Client: The target is the hydrogenase maturation factor HypA from Pyrodictium: MHEWALIRAIIAEVEEVVKKGYKVDEVTVYLGELQNVDKSVMEAYLNEAIPQIAPGAQVRYETEPARFRCRVCGREWGLDAVELDEATREAIHFVPEAVYSFVRCPFCGSRDYEITQGRGVRLALVTSRRQEETGETR

The starting design is a 93-residue minibinder: QRVAKFVEVTDDNGREYIEFDIEVSPEERIRAFAETLSKSERREYKKKFQRIRNRIKRLVRESNNDNQEWVLKAVDDVFDTFIKLLDEPDEEQ

Predicted structure:
């Protein structure tokens, strides 16, 4: 459901780059762990849609882990350092601020920390041949 | 417009890199989703979002933490927005 908004946004960004005259050779989609999206749904639609707008482009998918940094003790951790049930993961997905109700720094117990990575979706495009005014001869 | 990041290319093809974050506001996500729904589907999702909101608020209250009130407000702000967008009329009387 919410994957559709992200899928449309990704397609629109790739289309805009192509429309500006770039040849897109690779698209890497970094899915933030806090987004809690169905990776296989994303892959199924983007693998079909992206080659139609950027012929020959390879599409890659990476999960970007969630990372946190405690403001009290300075230590960093990820979601793998805490046990969360599925209902709690769903709550964090809908309202990221809810993480502060369920997760404490596993080292000092503080709720005073920041999310440093894995909140959203990143897109990285490898492009080439921004200009093609060098004509062919012959 | 978007911030484009060019990375020096290591091969002979002159390849350039463009990186950016995809920013889709919660409002844009729900509006795009709602546009795919019939009136009856919108009513079903409105009920579903109310149930999810109530479940999340229960989980927050059961967590026994000192900062419940601002988290509960954040939950209500998010779900009030979702439900408001599902209630928007579709222009047909």
């Amino acid at each position: 459901m919410h994957e559709w908004a992200l899928i449309r946004a990704i397609i629109a960004e790739v289309e805009e780059v192509v429309k500006k005259g770039y040849k897109v050779d690779e698209v890497t989609v970094y899915l933030g762990e806090l987004q809690n999206v169905d990776k296989s749904v994303m892959e199924a639609y983007l693998n079909e849609a992206i080659p139609q707008i950027a012929p020959g482009a390879q599409v890659r998918y990476e999960t970007e882990p969630a990372r946190f940094r405690c403001r009290v003790c300075g230590r960093e951790w990820g979601l793998d350092a805490v046990e969360l049930d599925e209902a709690t993961r769903e709550a964090i997905h809908f309202v990221p601020e809810a993480v502060y109700s369920f997760v404490r720094c596993p080292f000092c117990g503080s709720r005073d920390y920041e999310i440093t990575q894995g909140r959203g979706v990143r897109l990285a495009l490898v492009t080439s041949r921004r200009q093609e005014e060098t004509g062919e001869t012959r | 417009q978007r911030v484009a990041k060019f990375v020096e290319v290591t091969d002979d093809n002159g390849r350039e890199y463009i990186e950016f974050d995809i920013e889709v506001s919660p409002e844009e996500r729900i509006r795009a989703f709602a546009e795919t729904l019939s009136k009856s589907e919108r009513r079903e999702y409105k009920k579903k979002f109310q149930r999810i909101r109530n479940r999340i608020k229960r989980l927050v209250r059961e967590s026994n933490n000192d900062n419940q009130e601002w988290v509960l407000k954040a939950v209500d702000d998010v779900f009030d927005t979702f439900i408001k967008l599902l209630d928007e009329p579709d222009e047909e009387q």

Where does it sit?

Consultant: The binder's second strand pairs with the target's V121–T127 strand. Its first helix lies by the target's N-terminal helix, and its other two helices cover the target's A87–F102 region. All structures and outcomes here are model predictions, untested by experiment.

Client: What does F6->L do in the binder's first strand?

Consultant: The modelled interaction gets stronger. F6 only grazes target Y22 and R130, and leucine has no steady contact, so the benefit is probably indirect. The pose shifts, and backbone bonding to target T127 passes from binder E16 to I18. This becomes the working design.

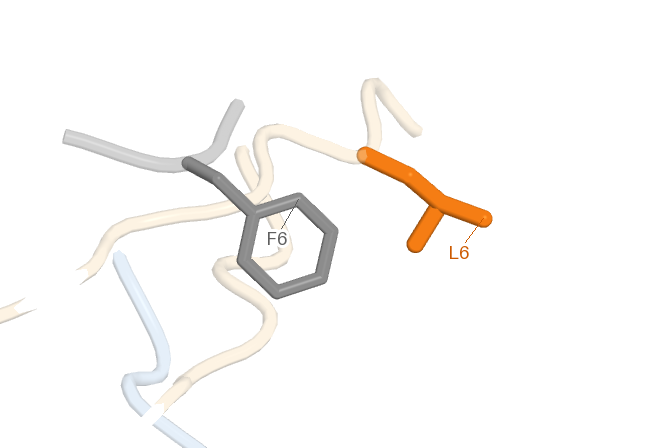
F6->L with the old binder overlaid on the new pose, old side chain gray and new orange; target residues, blue elsewhere, are too distant to draw. Each close-up shows one of several predicted models, with close polar atoms joined by dashes; only those that persist from model to model count as bonds in the text.

Client: And adding D21->Y + V24->P + S63->A?

Consultant: That scores above the working design and replaces it. Binder position 21 trades a salt bridge with target R122 for a hydrogen bond to G120's backbone, while binder E19 takes over R122. Loop proline 24 rests against target A5 and L6 but loses valine's backbone pairing with V121. Alanine 63 keeps target F102 without serine's bond to S101. The pose shifts again, and no edit can be credited alone.

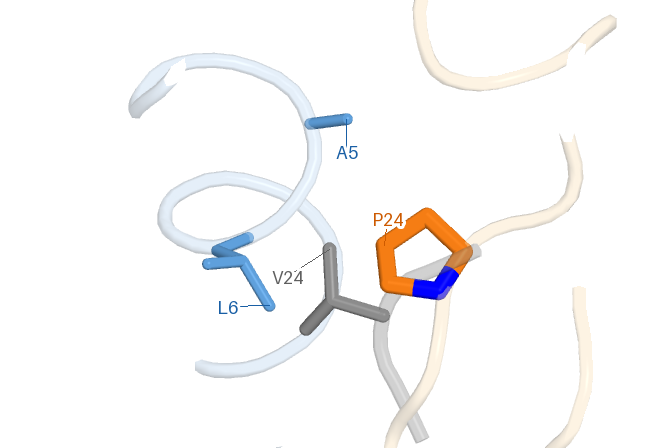
V24->P beside target A5 and L6, with the old binder overlaid.

Client: How about I18->Y + F33->I + A74->F?

Consultant: They are predicted to destabilize the complex greatly. In the second strand, Y18 adds a hydrogen bond to target Y22. In the helices, I33 still meets target M1, while F74 loses alanine's slight touch on V95 and E97. Binder R29, A63 and W70 also lose contacts, so disturbed helix packing may outweigh the new bond.

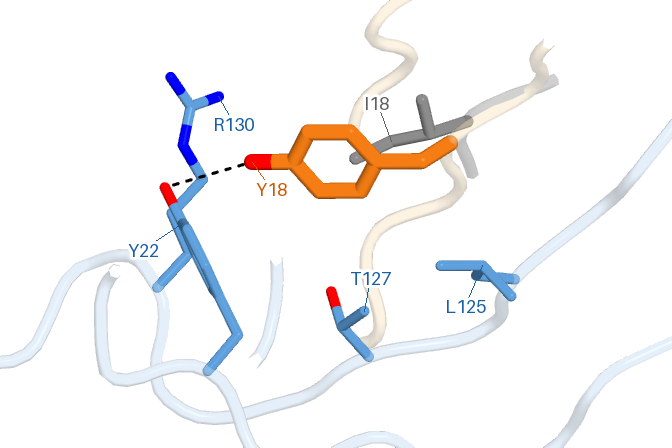
I18->Y among target Y22, L125, T127 and R130.

Client: What about R29->I + W70->F?

Consultant: The modelled interaction gets weaker. From the first helix, R29 hydrogen-bonds to the backbone of target H93 and F94. Isoleucine's side chain cannot, and meets only H2 and A5. F70 keeps tryptophan's target partners, E97 and Y100, making position 29 the likelier cause.

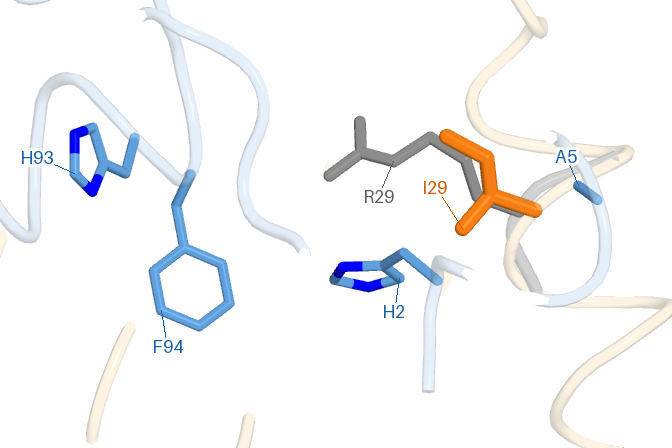
R29->I near target H2, A5, H93 and F94.

Client: Suppose the edits are Q68->Y + F82->M?

Consultant: That design scores far below the working design. Loop position 68 skims target S101 either way. In the third helix, F82 lies against target F94, whereas methionine meets M1 instead. Losing that aromatic pairing may be costly, though it isn't tested alone.

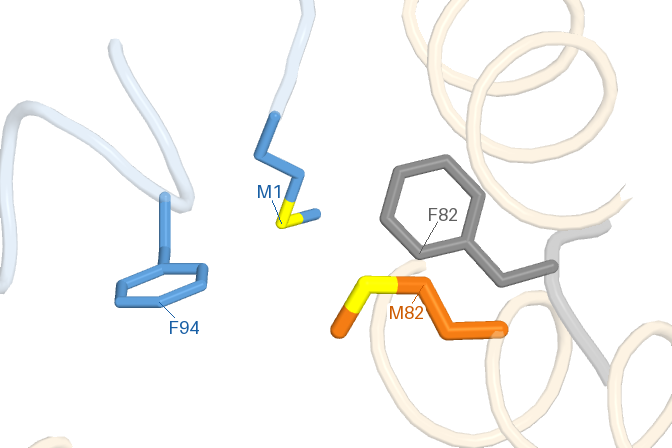
F82->M with target M1 and F94.

Client: And L6->W + V60->W + W70->M?

Consultant: Predicted affinity is essentially unchanged, so the working design stays. In a shifted pose, W6 leaves target R122 for V17, K20 and Y22. Binder position 60 loses target S101, and position 70 loses E97 and Y100. Gains along the strands may offset losses along the helices.

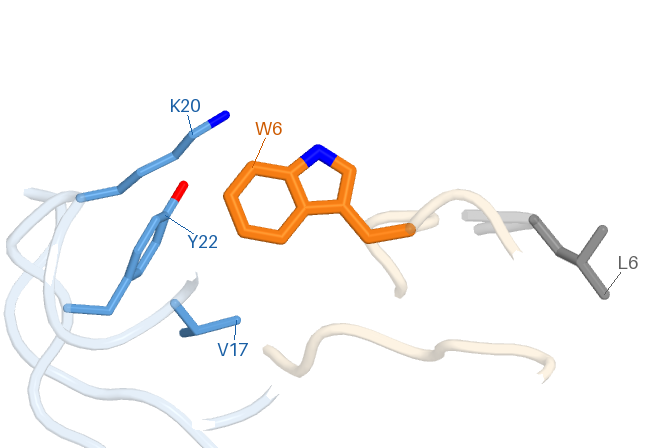
L6->W beside target V17, K20 and Y22, with the old binder overlaid.

Client: What happens with A32->R in the first helix?

Consultant: It is computed to be highly unfavorable. Alanine nestles against target W4, A5 and R8. Arginine loses that fit and brings positive charge close to R8, whose salt bridge with binder E35 disappears. Crowding and repulsion are both plausible causes.

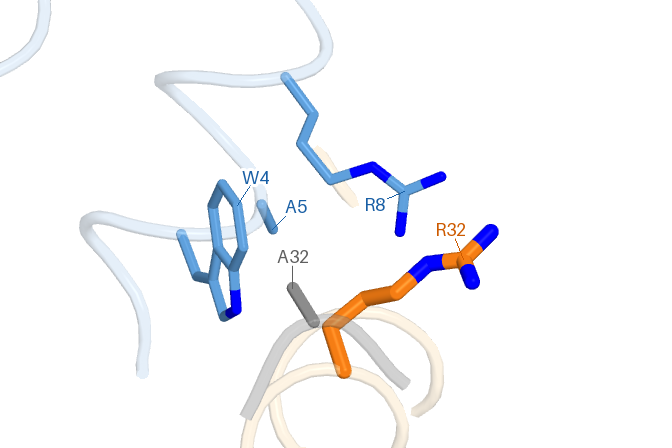
A32->R facing target W4, A5 and R8.

Client: What of E16->I + V78->T?

Consultant: The pair is expected to enhance affinity and joins the working design. In the second strand, I16 gives up glutamate's hydrogen bond to target Y22 but still lies against the ring, and adds a backbone bond to T127. Binder E8 now bonds to Y22. Isoleucine favors strands, which may help, but T78 could also contribute while keeping valine's contact with target V95.

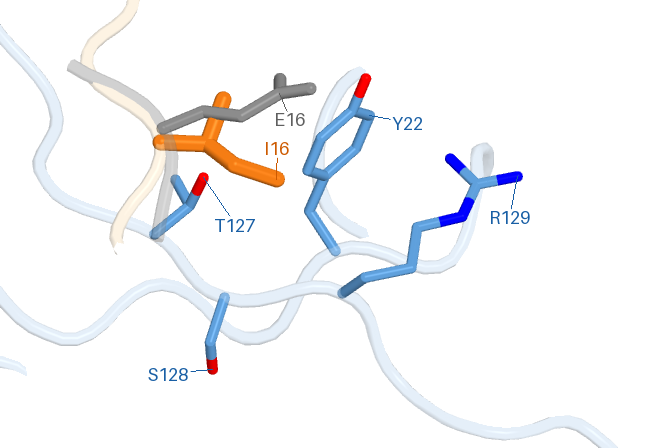
E16->I near target Y22, T127, S128 and R129.

Client: How does T36->R fare?

Consultant: The modelled interaction gets much weaker. Both residues touch target W4, but with arginine, first-helix neighbors lose contacts: binder R29 with target H93, A32 with R8, and F33 with M1. The long, charged side chain probably unsettles this helix's fit.

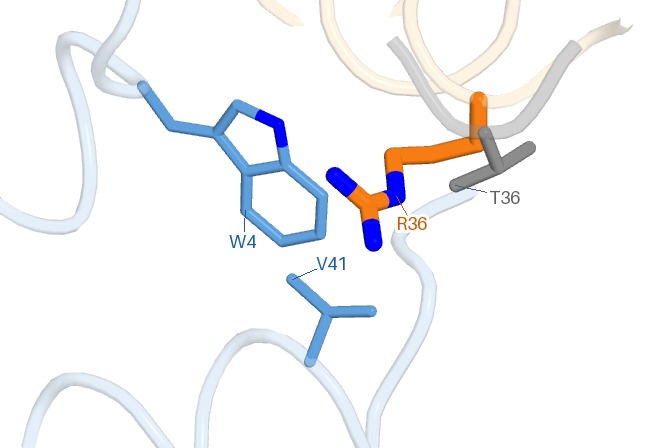
T36->R with target W4 and V41, and the old binder overlaid.

Client: And F20->A, in the second strand?

Consultant: That is expected to reduce affinity sharply. The phenyl ring spans target E13, V17 and L123, where helix meets strand. Alanine keeps the backbone pairing with L123, but its side chain reaches only E13. Pairing apparently cannot make up for the lost hydrophobic filling.

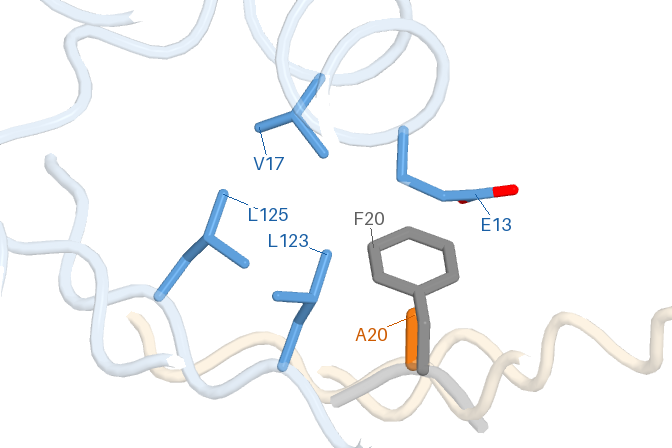
F20->A among target E13, V17, L123 and L125.

Client: What about I18->L, on the same strand?

Consultant: It scores about level with the working design and isn't kept. Leucine preserves the contacts with target V17 and Y22 and the backbone pairing with L125, suggesting that either aliphatic shape fits.

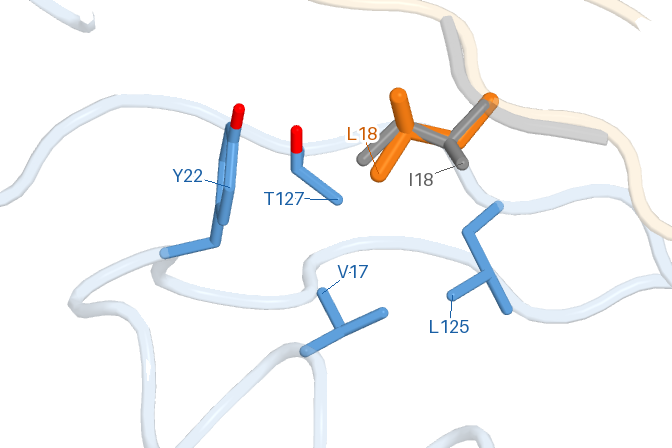
I18->L among target V17, Y22, L125 and T127.

Client: How do E23->Q + F33->D compare?

Consultant: They are computed to be strongly unfavorable. Q23, ending the second strand, stays beside target R119 but loses the salt bridge. D33 puts a charge against target M1 where a hydrophobic ring was, and binder R29 loses its bonds to target H93 and F94. Either edit could be responsible.

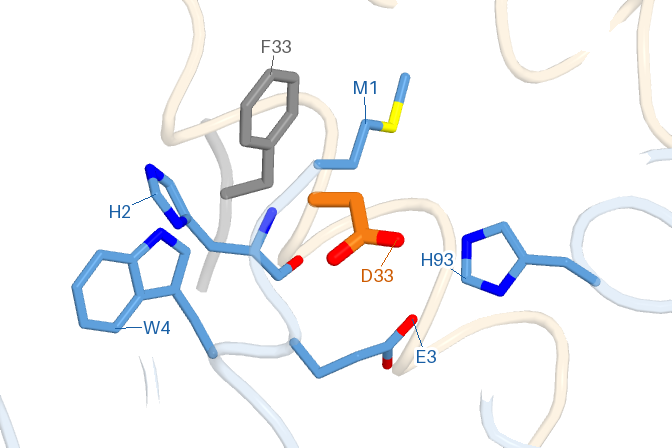
F33->D near target M1, H2, E3, W4 and H93.

Client: And I52->K, in the second helix?

Consultant: It is predicted to destabilize the complex considerably. Lysine keeps isoleucine's contact with target F94 and adds a salt bridge to E90, but binder R29 loses its bond to F94's backbone. The surroundings of that ring seem to suit a nonpolar residue better than an ion pair.

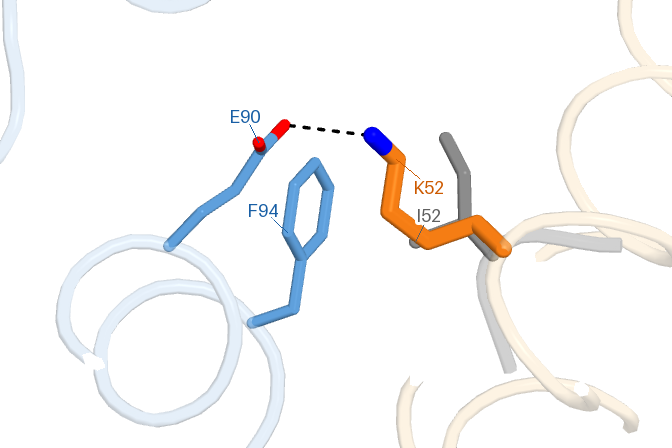
I52->K beside target E90 and F94.

Client: What comes of T10->E + R29->I + T36->R?

Consultant: The design scores far below the working design. Binder position 10 has no steady target contact before or after. I29 meets only target H2, dropping the bonds to H93 and F94, while R36 stays on W4. T36->R is very unfavorable alone, so it may explain much of this.

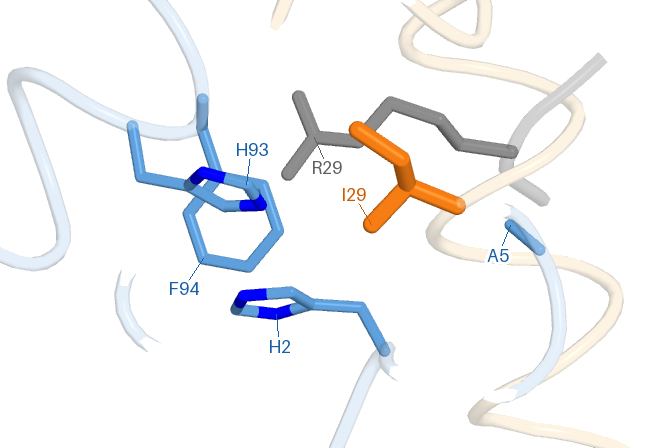
R29->I, from this combination, near target H2, A5, H93 and F94.

Client: And V3->I + L6->F + T36->R?

Consultant: Predicted affinity falls steeply. None of the new residues holds a steady contact: binder position 3 loses target E13, position 6 its faint touch on R122, and position 36 W4. Binder A32 and E35 both release target R8, again suggesting a disturbed first helix.

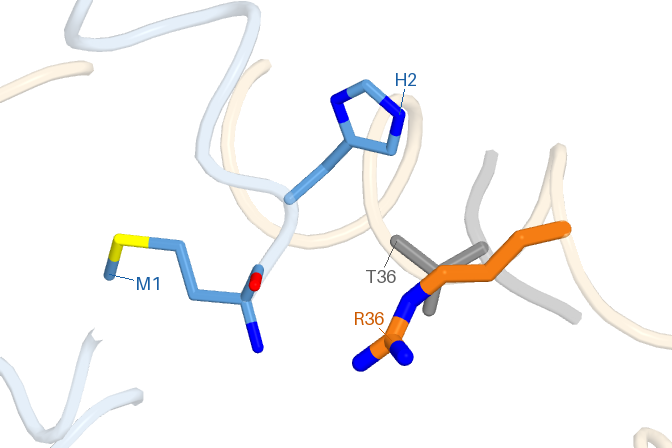
T36->R near target M1 and H2, with the old binder overlaid.

Client: What about L6->F + F20->A?

Consultant: The modelled interaction becomes far weaker. A20 retains only its backbone pairing with target L123. F6 brushes target E13, V17 and K20, but apparently cannot stand in for the ring removed from position 20.

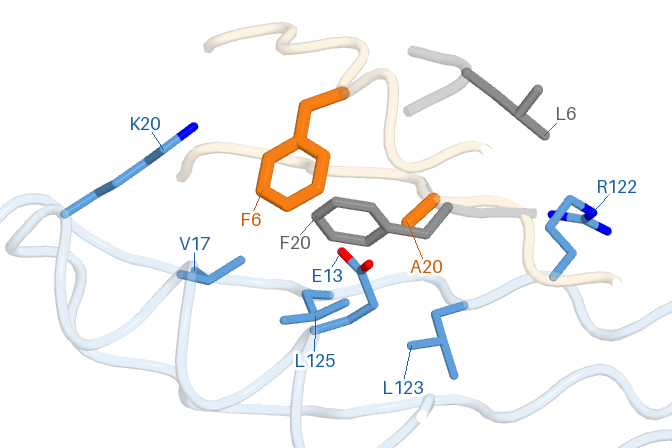
L6->F + F20->A with target E13, V17, K20, R122, L123 and L125.

Client: And L6->F + R29->I + T36->R?

Consultant: Together they are expected to reduce affinity greatly. F6 has no steady contact, I29 exchanges the bonds to target H93 and F94 for a touch on H2, and R36 remains on W4. Binder A32 again loses target R8. Every edit appears in other unfavorable designs, so their shares are unclear.

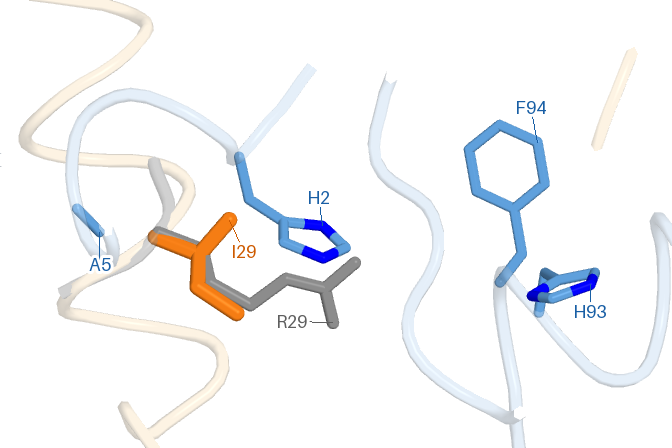
R29->I in this design, with target H2, A5, H93 and F94.

Client: Which design comes out best overall?

Consultant: The one carrying F6->L + E16->I + D21->Y + V24->P + S63->A + V78->T. It scores far above the start, with a confidently predicted interface: QRVAKLVEVTDDNGRIYIEFYIEPSPEERIRAFAETLSKSERREYKKKFQRIRNRIKRLVREANNDNQEWVLKAVDDTFDTFIKLLDEPDEEQ

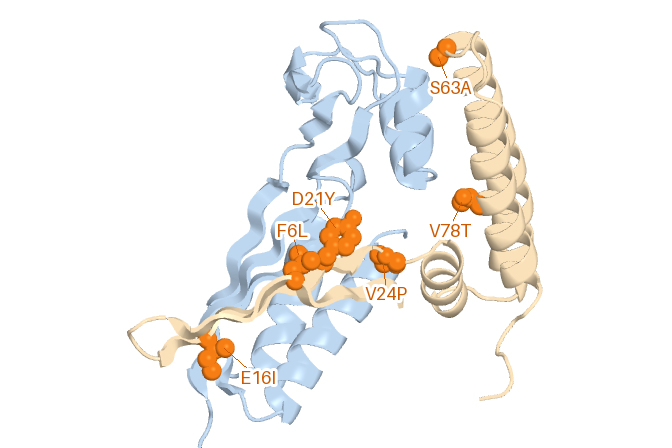
The final complex, target pale blue and binder pale orange, with side chains changed from the start as orange spheres.

Client: So what does this target want from a binder?

Consultant: The predictions favor a strand paired with target V121, L123, L125 and T127, carrying hydrophobic side chains. Binder position 20 wants a large one, such as phenylalanine, against target V17 and L123, while 18 accepts isoleucine or leucine. I16, Y21 and P24 accompany gains, though only in combinations.

On the binder's first helix, they favor small residues at 32 and 36, facing target W4, and probably an arginine at 29 to reach the backbone of target H93 and F94. The ring of F94 is best met by nonpolar side chains: binder I52 and, less certainly, F82.

They argue against arginine at 32 or 36, alanine at 20, and lysine at 52, even though that lysine gains a salt bridge.